# Mutating a minibinder against an archaeal ACT domain protein

The starting design is an 82-residue minibinder that lays its fourth strand alongside a strand of its target, an ACT domain-containing protein from a Candidatus Bathyarchaeota archaeon.

Target: MITAVKRARVTYTPKTEYQKIVAESRITLRTDVAKISIEKTRRSLEKARLISADFPEAFFQVLEGASTLTLITDEGIFDEVRSIFKKEEILGEKRNLAALIVQSPHEIVDTPGCIVAFYNPISRAHINIEETVSCFTETIIVLRMEDAAKAFSILSDLIFRMRKDLH

Starting binder: RRRFRAGLVPDNGPDDAASGVVELVDADGRAQRFRVVGPKVEAELRRVRSLELTHEPSPDPPRYSVVFFTDDGATRFEARRD

Folding the sequences together gives this model.
């Protein structure tokens, strides 16, 4: 019989904690984003650092993988960013993207299962996630711009429902 | 191709505050509309290159804000979902 173990191992976040964290989250949709994926080398990392310094007010994210460096940028600086890298270094690029930026209360860091609250409804809507990063209390979801309105609405409605249920 | 539109809406009410509209158009052709109010909204709409739309963690009813990015920087406006 494994039923008791299954119940014990399914750590259930109390609905009130889950609701509070989601209800207090802030959703920002940023339009006109692009991405470029580069071979990761010491030189390409150095080039990426220089971009951050040259465009301090632009949306700019560096996602460092094992062999790949992916840069998420404002569309307005994309051509300048791309020009820094040789064609041979470029693994792929995609334009006409948007970023959903979710800023959550600090408690999300210590609340099991809460971070997927934002991914699941997007995935269930069959919206492709182009890139994602979770950094402390922030979750960034990059998607196609054509999917951005629906994704924003989905998350905004989730937050509104959770806030309504608390009050 | 951009999936948002922005424009002015004629305001025939007793308040002559300028209004703008931001529409986010999805793959199905459905649009979500956000009314934007504030001084200089017309000037910013003509120059906007990109925007941020935020759902603020506020009491009911939901509150929104929009930031327009232009060559001169960023300007925040209060917004409402239509």
């Amino acid at each position: 019989m494994i039923t008791a173990v299954k119940r014990a191992r399914v750590t259930y976040t109390p609905k009130t904690e889950y609701q509070k964290i989601v209800a207090e989250s802030r959703i920002t949709l940023r339009t006109d984003v692009a991405k470029i994926s580069i071979e990761k080398t010491r030189r390409s990392l150095e080039k990426a650092r220089l971009i951050s310094a040259d465009f301090p007010e632009a949306f700019f994210q560096v996602l460092e993988g094992a062999s790949t460096l992916t840069l998420i940028t404002d569309e307005g600086i994309f051509d300048e960013v791309r020009s820094i890298f040789k064609k041979e270094e470029i693994l792929g690029e995609k334009r006409n993207l948007a970023a959903l930026i979710v800023q959550s209360p600090h408690e999300i860091v210590d609340t099991p299962g809460c971070i997927v609250a934002f991914y699941n409804p997007i995935s269930r809507a069959h919206i492709n996630i182009e890139e994602t990063v979770s950094c402390f209390t922030e979750t960034i979801i990059v998607l196609r711009m054509e999917d951005a309105a629906k994704a924003f609405s989905i998350l905004s409605d989730l937050i509104f429902r959770m806030r309504k249920d608390l009050h | 191709r951009r999936r948002f539109r922005a424009g002015l809406v004629p305001d025939n009410g007793p308040d002559d505050a300028a209004s703008g509209v931001v529409e986010l158009v999805d793959a199905d052709g459905r649009a979500q509309r956000f009314r934007v109010v504030g001084p200089k909204v017309e000037a910013e709409l003509r120059r906007v290159r990109s925007l941020e739309l935020t759902h603020e963690p506020s009491p009911d009813p939901p509150r929104y804000s929009v930031v327009f990015f232009t060559d001169d920087g960023a300007t925040r406006f209060e917004a409402r979902r239509d």

Binder Leu51, Leu53 and Gln55's predecessor, His55, form backbone hydrogen bonds with target Thr31, Leu29 and Ile27, respectively. Other binder residues meet the target helix spanning Met145 to Lys164. All structures and outcomes here are computed, not measured. Each trial mutates the template, the best binder so far.

## Trial 1: L51E, E56S, R76S

Q: Leu51 grips target Thr31, Glu56 forms a salt bridge with target Arg26, and Arg76 lies near that same positive charge. Would binding suffer with L51E, E56S and R76S?

A: Yes, predicted binding suffers badly, and the template stays. No reliable pose emerges, so any explanation is tentative: a charge at 51 or the loss of Glu56 may outweigh any relief from repulsion.

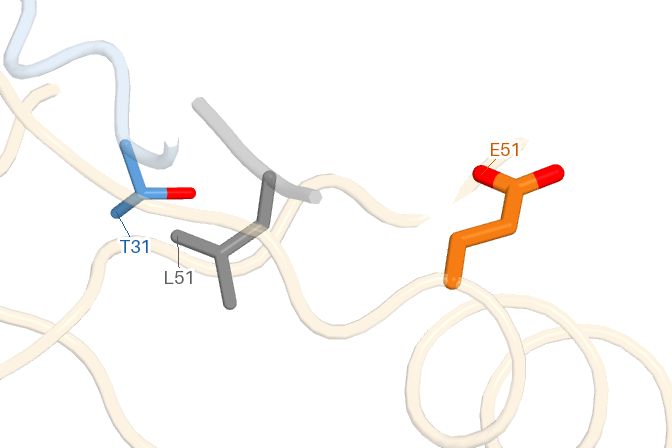
L51E by target Thr31, with the variant overlaid on the earlier pose (old side chain gray, new orange, target blue). Here and below, any dashes link polar atoms that lie close in one sampled model; the text goes by what most predictions agree on, which may be fewer bonds.

## Trial 2: R3Q, A27S

Q: Arg3 rests on target Met145 and pairs with target Glu146, whose backbone bonds to binder Ala27. Are R3Q and A27S likely to make the binder stickier?

A: No, likely unchanged, so the template stays. Gln3 keeps the packing and Ser27 the backbone bond, suggesting that the lost salt bridge is dispensable.

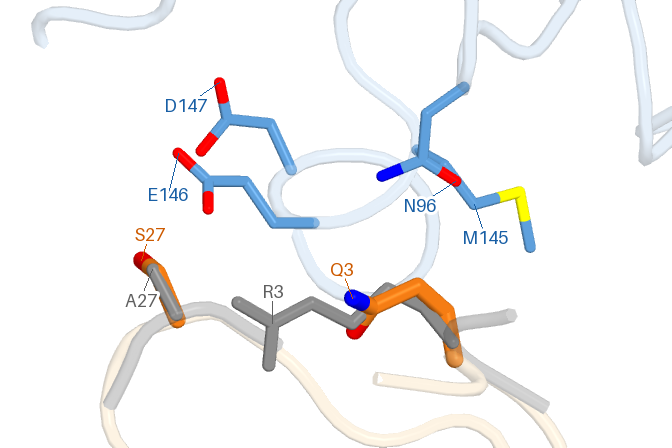
R3Q and A27S with target Met145 and Glu146.

## Trial 3: L24A, R49E, L51Y

Q: Leu24 touches target Ala149, Arg49 grazes target Asp32, and Leu51 holds target Thr31. Are L24A, R49E and L51Y together a gain or a loss?

A: Seemingly a large loss, and all are discarded. The binder cannot be placed with confidence. Lost packing at 24, repulsion at 49 or bulk at 51 could each contribute.

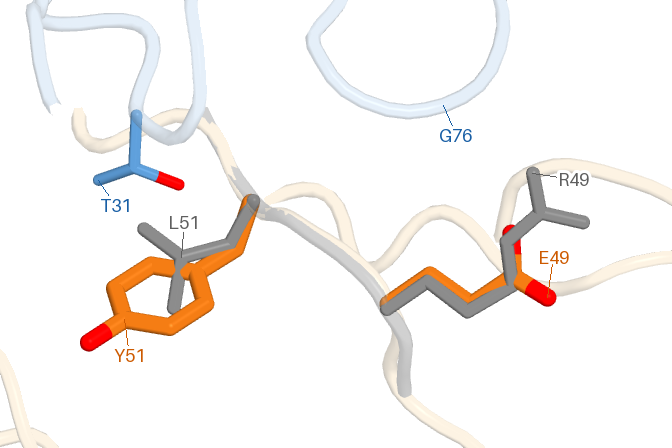
L51Y and R49E with target Thr31 and Gly76.

## Trial 4: R1K, A27S

Q: Arg1 brushes target Asn96, and Ala27 meets target Glu146. Would R1K and A27S hurt binding?

A: No, it is predicted to hold steady, and neither is kept. Lys1 finds no lasting partner, while Ser27 preserves alanine's contacts. Binder Asp60 gains a salt bridge to target Lys164, without evident benefit.

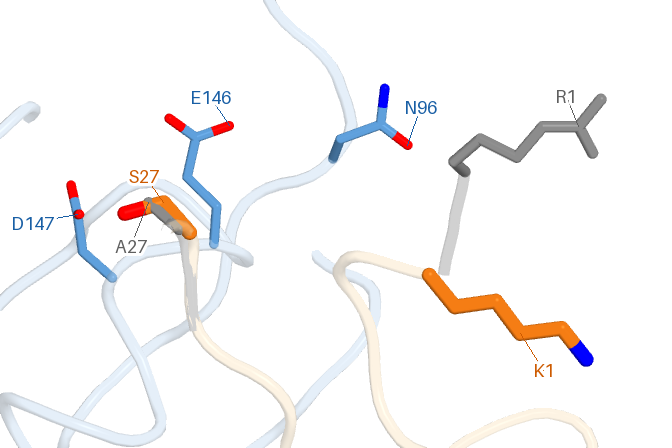
A27S and R1K with target Asn96 and Glu146.

## Trial 5: T54Q, P57K

Q: Thr54 lies against target Arg26 and hydrogen-bonds to target Thr28, while Pro57 rests on target Glu24 and Arg26. Should T54Q and P57K make the binder stickier?

A: No, likely less sticky, so the template stays. Gln54 bonds to both target Arg26 and Thr28, but Lys57 loses proline's packing and only skims target Arg163. Losing threonine's strand preference or proline's rigidity may cost more than the added bonding returns.

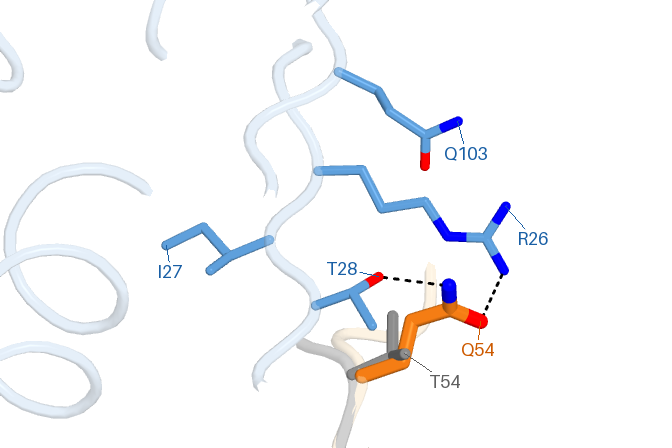
T54Q with target Arg26 and Thr28.

## Trial 6: R2H, H55Q

Q: Arg2 grazes target Asp32. His55 sits against target Phe152, Ser156 and Ile159, hydrogen-bonding to the serine. Do R2H and H55Q bring a gain or a loss?

A: Seemingly a gain, and this variant becomes the template. His2 settles against target Glu146. Gln55 keeps the strand pairing and bonds to the backbone of target Ser156, which its flexible amide may reach more easily than a ring. Neither mutation is tested alone.

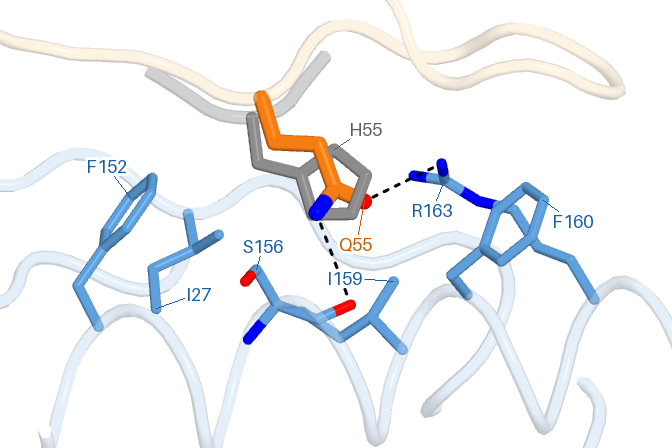
H55Q with target Ile27, Phe152, Ser156 and Ile159.

## Trial 7: H2Y, S58E

Q: His2 leans on target Glu146, and Ser58 is just within reach of target Arg163. Would binding suffer with H2Y and S58E?

A: No, it is expected to hold, and the template stays. Tyr2 packs as histidine does, and Glu58 forms no salt bridge with the arginine, so little seems to change.

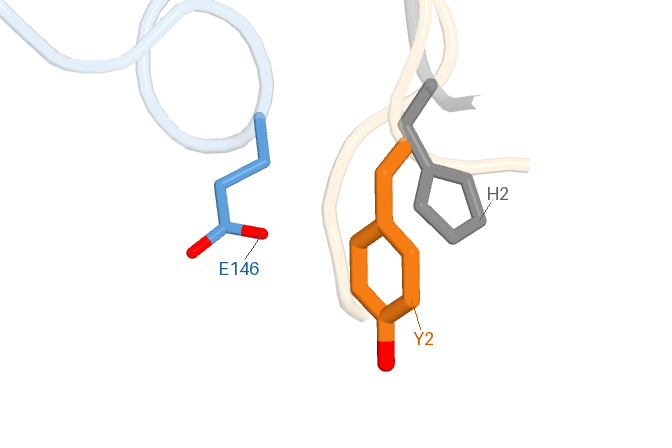
H2Y with target Glu146.

## Trial 8: R3I, L24M

Q: Arg3 now pairs with target Asp32 and touches target Met145, while Leu24 contacts target Leu29 and Ala149. Are R3I and L24M likely to tighten binding?

A: No, likely unchanged, and neither is kept. Ile3 retains the methionine contact without the salt bridge. Met24 touches its neighbours only lightly, but may be hydrophobic enough to substitute.

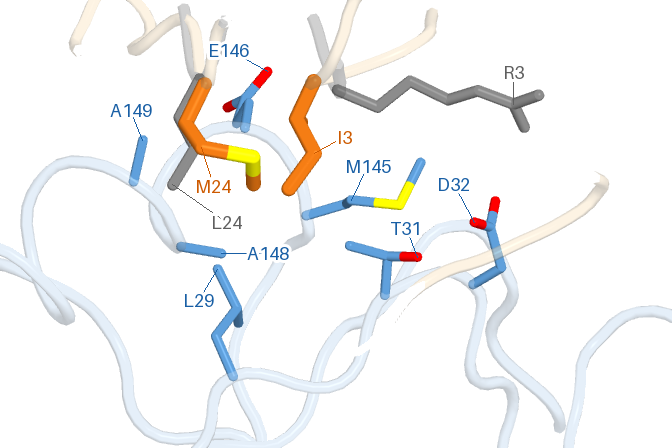
R3I and L24M with target Leu29, Asp32, Met145 and Ala149.

## Trial 9: S58A, R81E

Q: Ser58 skims target Arg163, and Arg81 forms a salt bridge with target Asp157. Are S58A and R81E a gain or a loss?

A: Seemingly neither, so the template stays. Ala58 remains a marginal contact, and Glu81 has no steady partner. This peripheral salt bridge apparently contributes little.

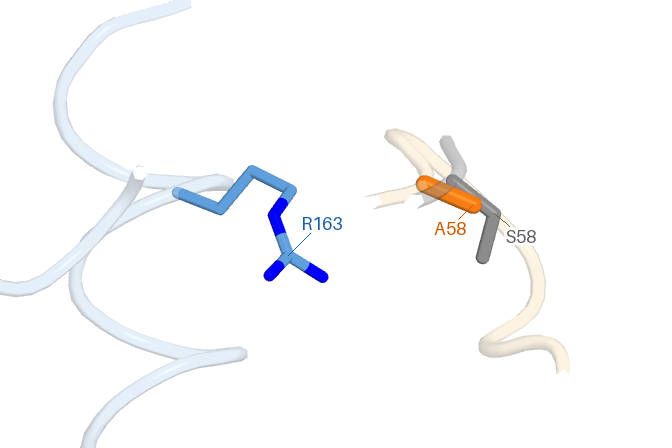
S58A with target Arg163.

## Trial 10: R3V, D26Q

Q: Arg3 contacts target Asp32 and Met145, while binder Asp26 brushes target Glu146, Ala149 and Lys150. Would R3V and D26Q weaken binding?

A: No, predicted binding is about the same, and neither carries forward. Val3 meets target Met145 and Ala148, and Gln26 lies against target Ala149 and Lys150. The extra packing may merely offset the lost charge pairing.

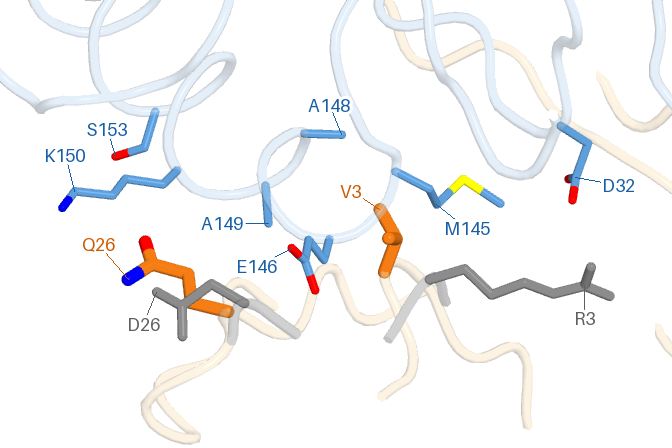
R3V and D26Q with target Met145, Ala148, Ala149 and Lys150.

## Trial 11: F4W, V37R, E52D

Q: Phe4 touches target Thr31, Val37 has no steady partner, and Glu52 pairs with target Arg30. Are F4W, V37R and E52D likely to make the binder stickier?

A: Yes, likely stickier, and all three enter the template. Trp4 also reaches target Met145 and hydrogen-bonds to target Asp32, Asp52 keeps the salt bridge, and Arg37 stays unengaged. Tryptophan's larger ring and its NH donor offer a plausible explanation, though the mutations are not separated.

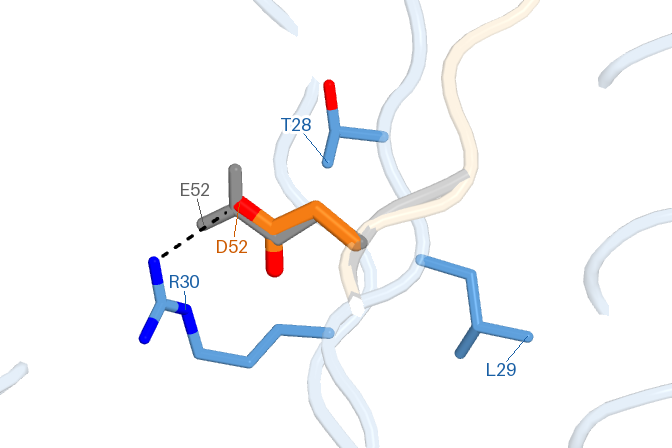
E52D with target Thr28 and Arg30.

## Trial 12: A27E, S58N

Q: Ala27 lightly touches target Glu146, and the backbone of Ser58 bonds to target Arg163. Do A27E and S58N make a gain or a loss?

A: Seemingly a wash, so the template stays. Glu27 approaches the like-charged target Asp147, and Asn58 only grazes the arginine. These loops may be mobile enough to absorb both changes.

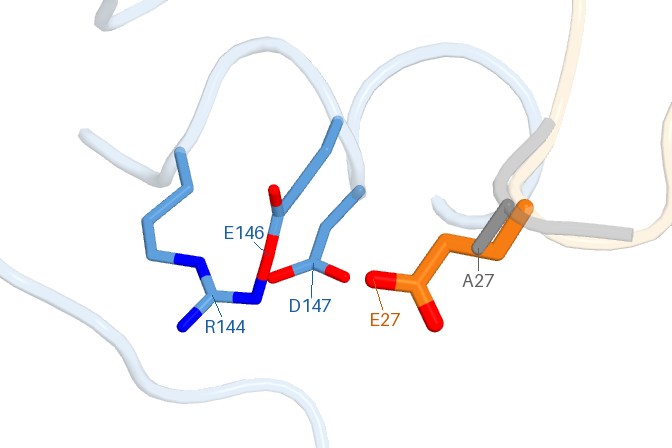
A27E with target Arg144, Glu146 and Asp147.

## Trial 13: R1N, R3Y, L24F

Q: Arg1 brushes target Asn96 and Met145, Arg3 rests on target Met145 and Glu146, and Leu24 contacts target Leu29 and Ala149. Would binding suffer with R1N, R3Y and L24F?

A: No, it is predicted to stay level, and none is kept. Asn1 disengages, Tyr3 adds a hydrogen bond to target Glu146, and Phe24 extends to target Thr31 and Met145. There appears to be room for rings, but more contact brings no net gain.

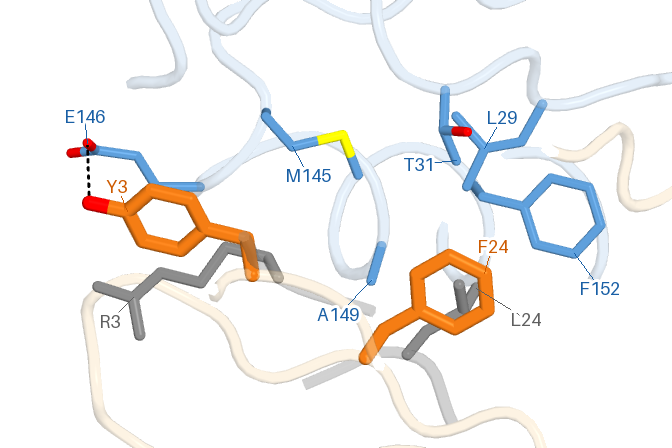
L24F and R3Y with target Leu29, Met145, Glu146 and Ala149.

## Trial 14: L24Y, D26M

Q: Leu24 sits between target Leu29 and Ala149, and binder Asp26 skims target Glu146 and Ala149. Should L24Y and D26M make the binder stickier?

A: No, likely far less sticky, so the template stays. Tyr24 meets target Leu29 and Thr31 but leaves Ala149, while Met26 packs much as Gln26 does in trial 10. Since phenylalanine is tolerated at 24, tyrosine's hydroxyl may suit this nonpolar patch poorly, though Met26 could share the blame.

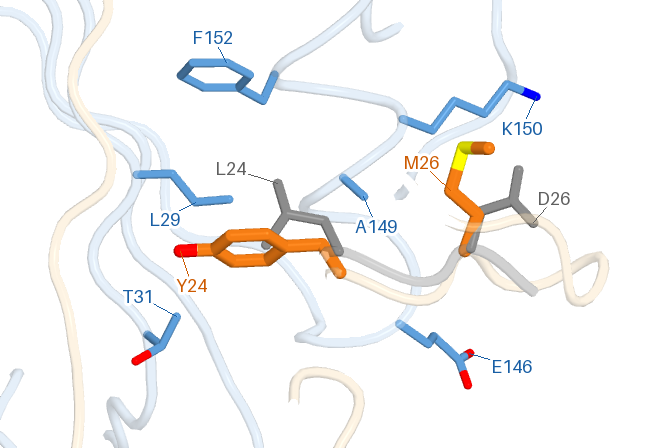
L24Y and D26M with target Leu29, Thr31, Ala149 and Lys150.

## Trial 15: T54W, D60I, P62M

Q: Thr54 hydrogen-bonds to target Thr28, Asp60 pairs with target Lys164, and both Asp60 and Pro62 touch target Phe160. Are T54W, D60I and P62M a gain or a loss?

A: Seemingly a large loss, and all are dropped. Trp54 packs without the hydrogen bond, Ile60 loses the salt bridge and most of its packing, and Met62 stays on the phenylalanine. Lost polar contacts and a looser loop may both matter.

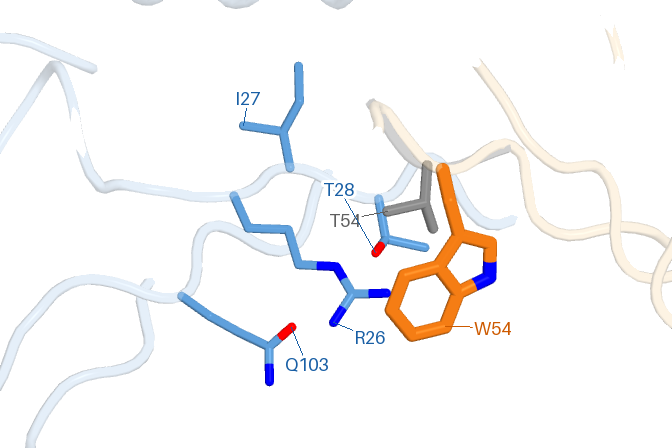
T54W with target Arg26 and Thr28.

## Trial 16: V25F, L53Y, Q55V

Q: Val25 grazes target Ala149, Leu53 rests on target Phe152, and Gln55 bonds to target Ser156. Would V25F, L53Y and Q55V hurt binding?

A: Yes, predicted binding falls sharply, so the template stays. Phe25 remains marginal, Tyr53 spreads onto target Leu29 and Thr31, and Val55 packs against the helix but loses the serine bond. Binder Trp4 and Leu51 also lose packing, suggesting crowding by the tyrosine.

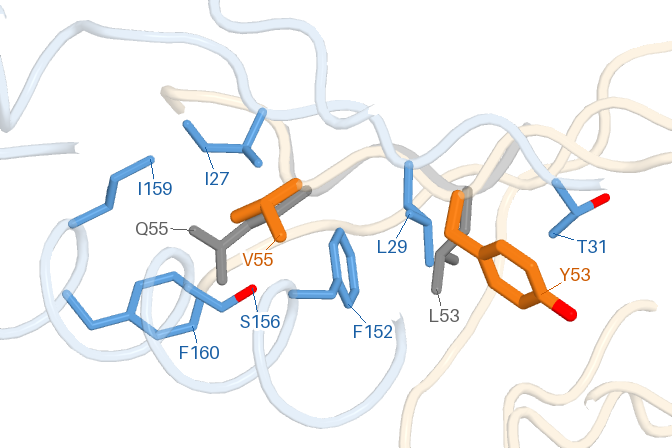
Q55V and L53Y with target Leu29, Thr31, Phe152 and Ser156.

## Trial 17: H2R, R3Y

Q: His2 now hydrogen-bonds to target Asp32, and Arg3 lies on target Met145 and Glu146. Are H2R and R3Y likely to make the binder stickier?

A: Yes, likely stickier, and this becomes the template. Arg2 has no steady partner, and Tyr3 covers the same residues as arginine. The contacts do not explain the gain, and R3Y brings none in the combination of trial 13.

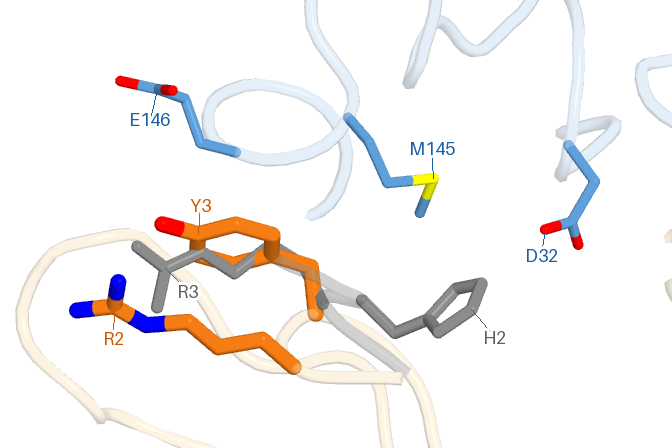
R3Y and H2R with target Asp32, Met145 and Glu146.

## Trial 18: D52H, Q55S

Q: Asp52 forms a salt bridge with target Arg30, and Gln55 bonds to the backbone of target Ser156. Are D52H and Q55S a gain or a loss?

A: Seemingly a loss, so the template stays. His52 replaces the salt bridge with a hydrogen bond. Ser55 touches target Phe152 but appears too short to reach Ser156. Either change could be responsible.

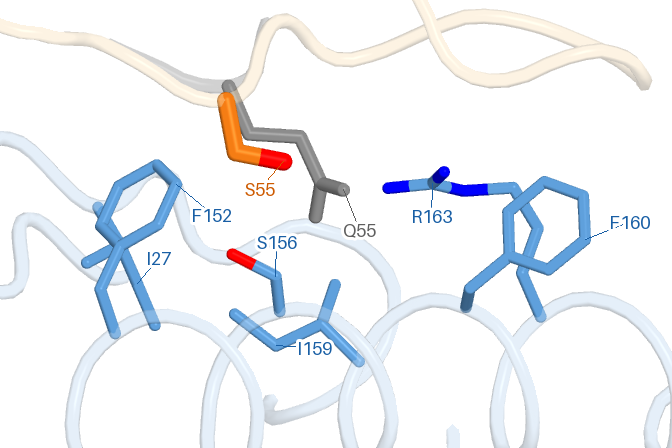
Q55S with target Ile27, Phe152 and Ser156.

## What this target wants

The best design comes from trial 17 and is predicted to bind far better than the start, with a confidently modelled interface. It carries R3Y, F4W, V37R, E52D and H55Q.

Final binder: RRYWRAGLVPDNGPDDAASGVVELVDADGRAQRFRVRGPKVEAELRRVRSLDLTQEPSPDPPRYSVVFFTDDGATRFEARRD

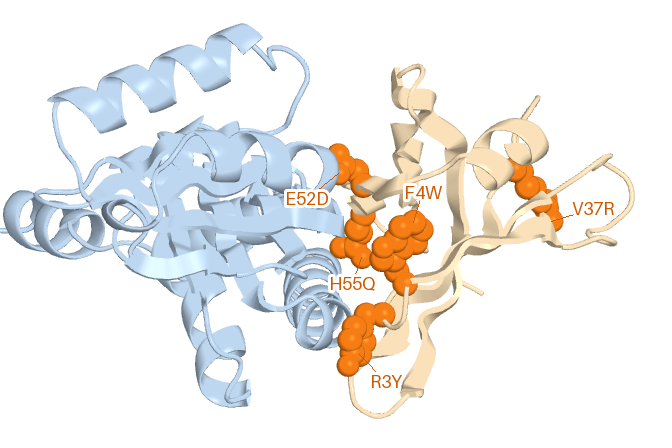
The final complex, with the target pale blue, the binder pale orange and side chains that differ from the start as orange spheres.

The predictions favor a binder strand paired with target Ile27 to Thr31. Along it, they favor leucines at binder positions 51 and 53, an acid at 52 for target Arg30, threonine at 54 for target Thr28, and glutamine at 55 for target Ser156. Just beyond, the best design keeps Glu56 and Pro57 against target Arg26, and Asp60 and Pro62 against target Phe160.

Where the target's strand meets its helix, the predictions favor tryptophan at binder position 4 and a sizeable nonpolar side chain at 24. Tyr3 covers target Met145 and Glu146, although binder positions 1 to 3, 27 and 58 tolerate variety.

Since mutations come in groups, the cautions are inferences. The predictions disfavor charge or bulk at 51, tyrosine at 24 or 53, longer side chains at 54, replacing the loop prolines, and residues at 55 that cannot hydrogen-bond to target Ser156.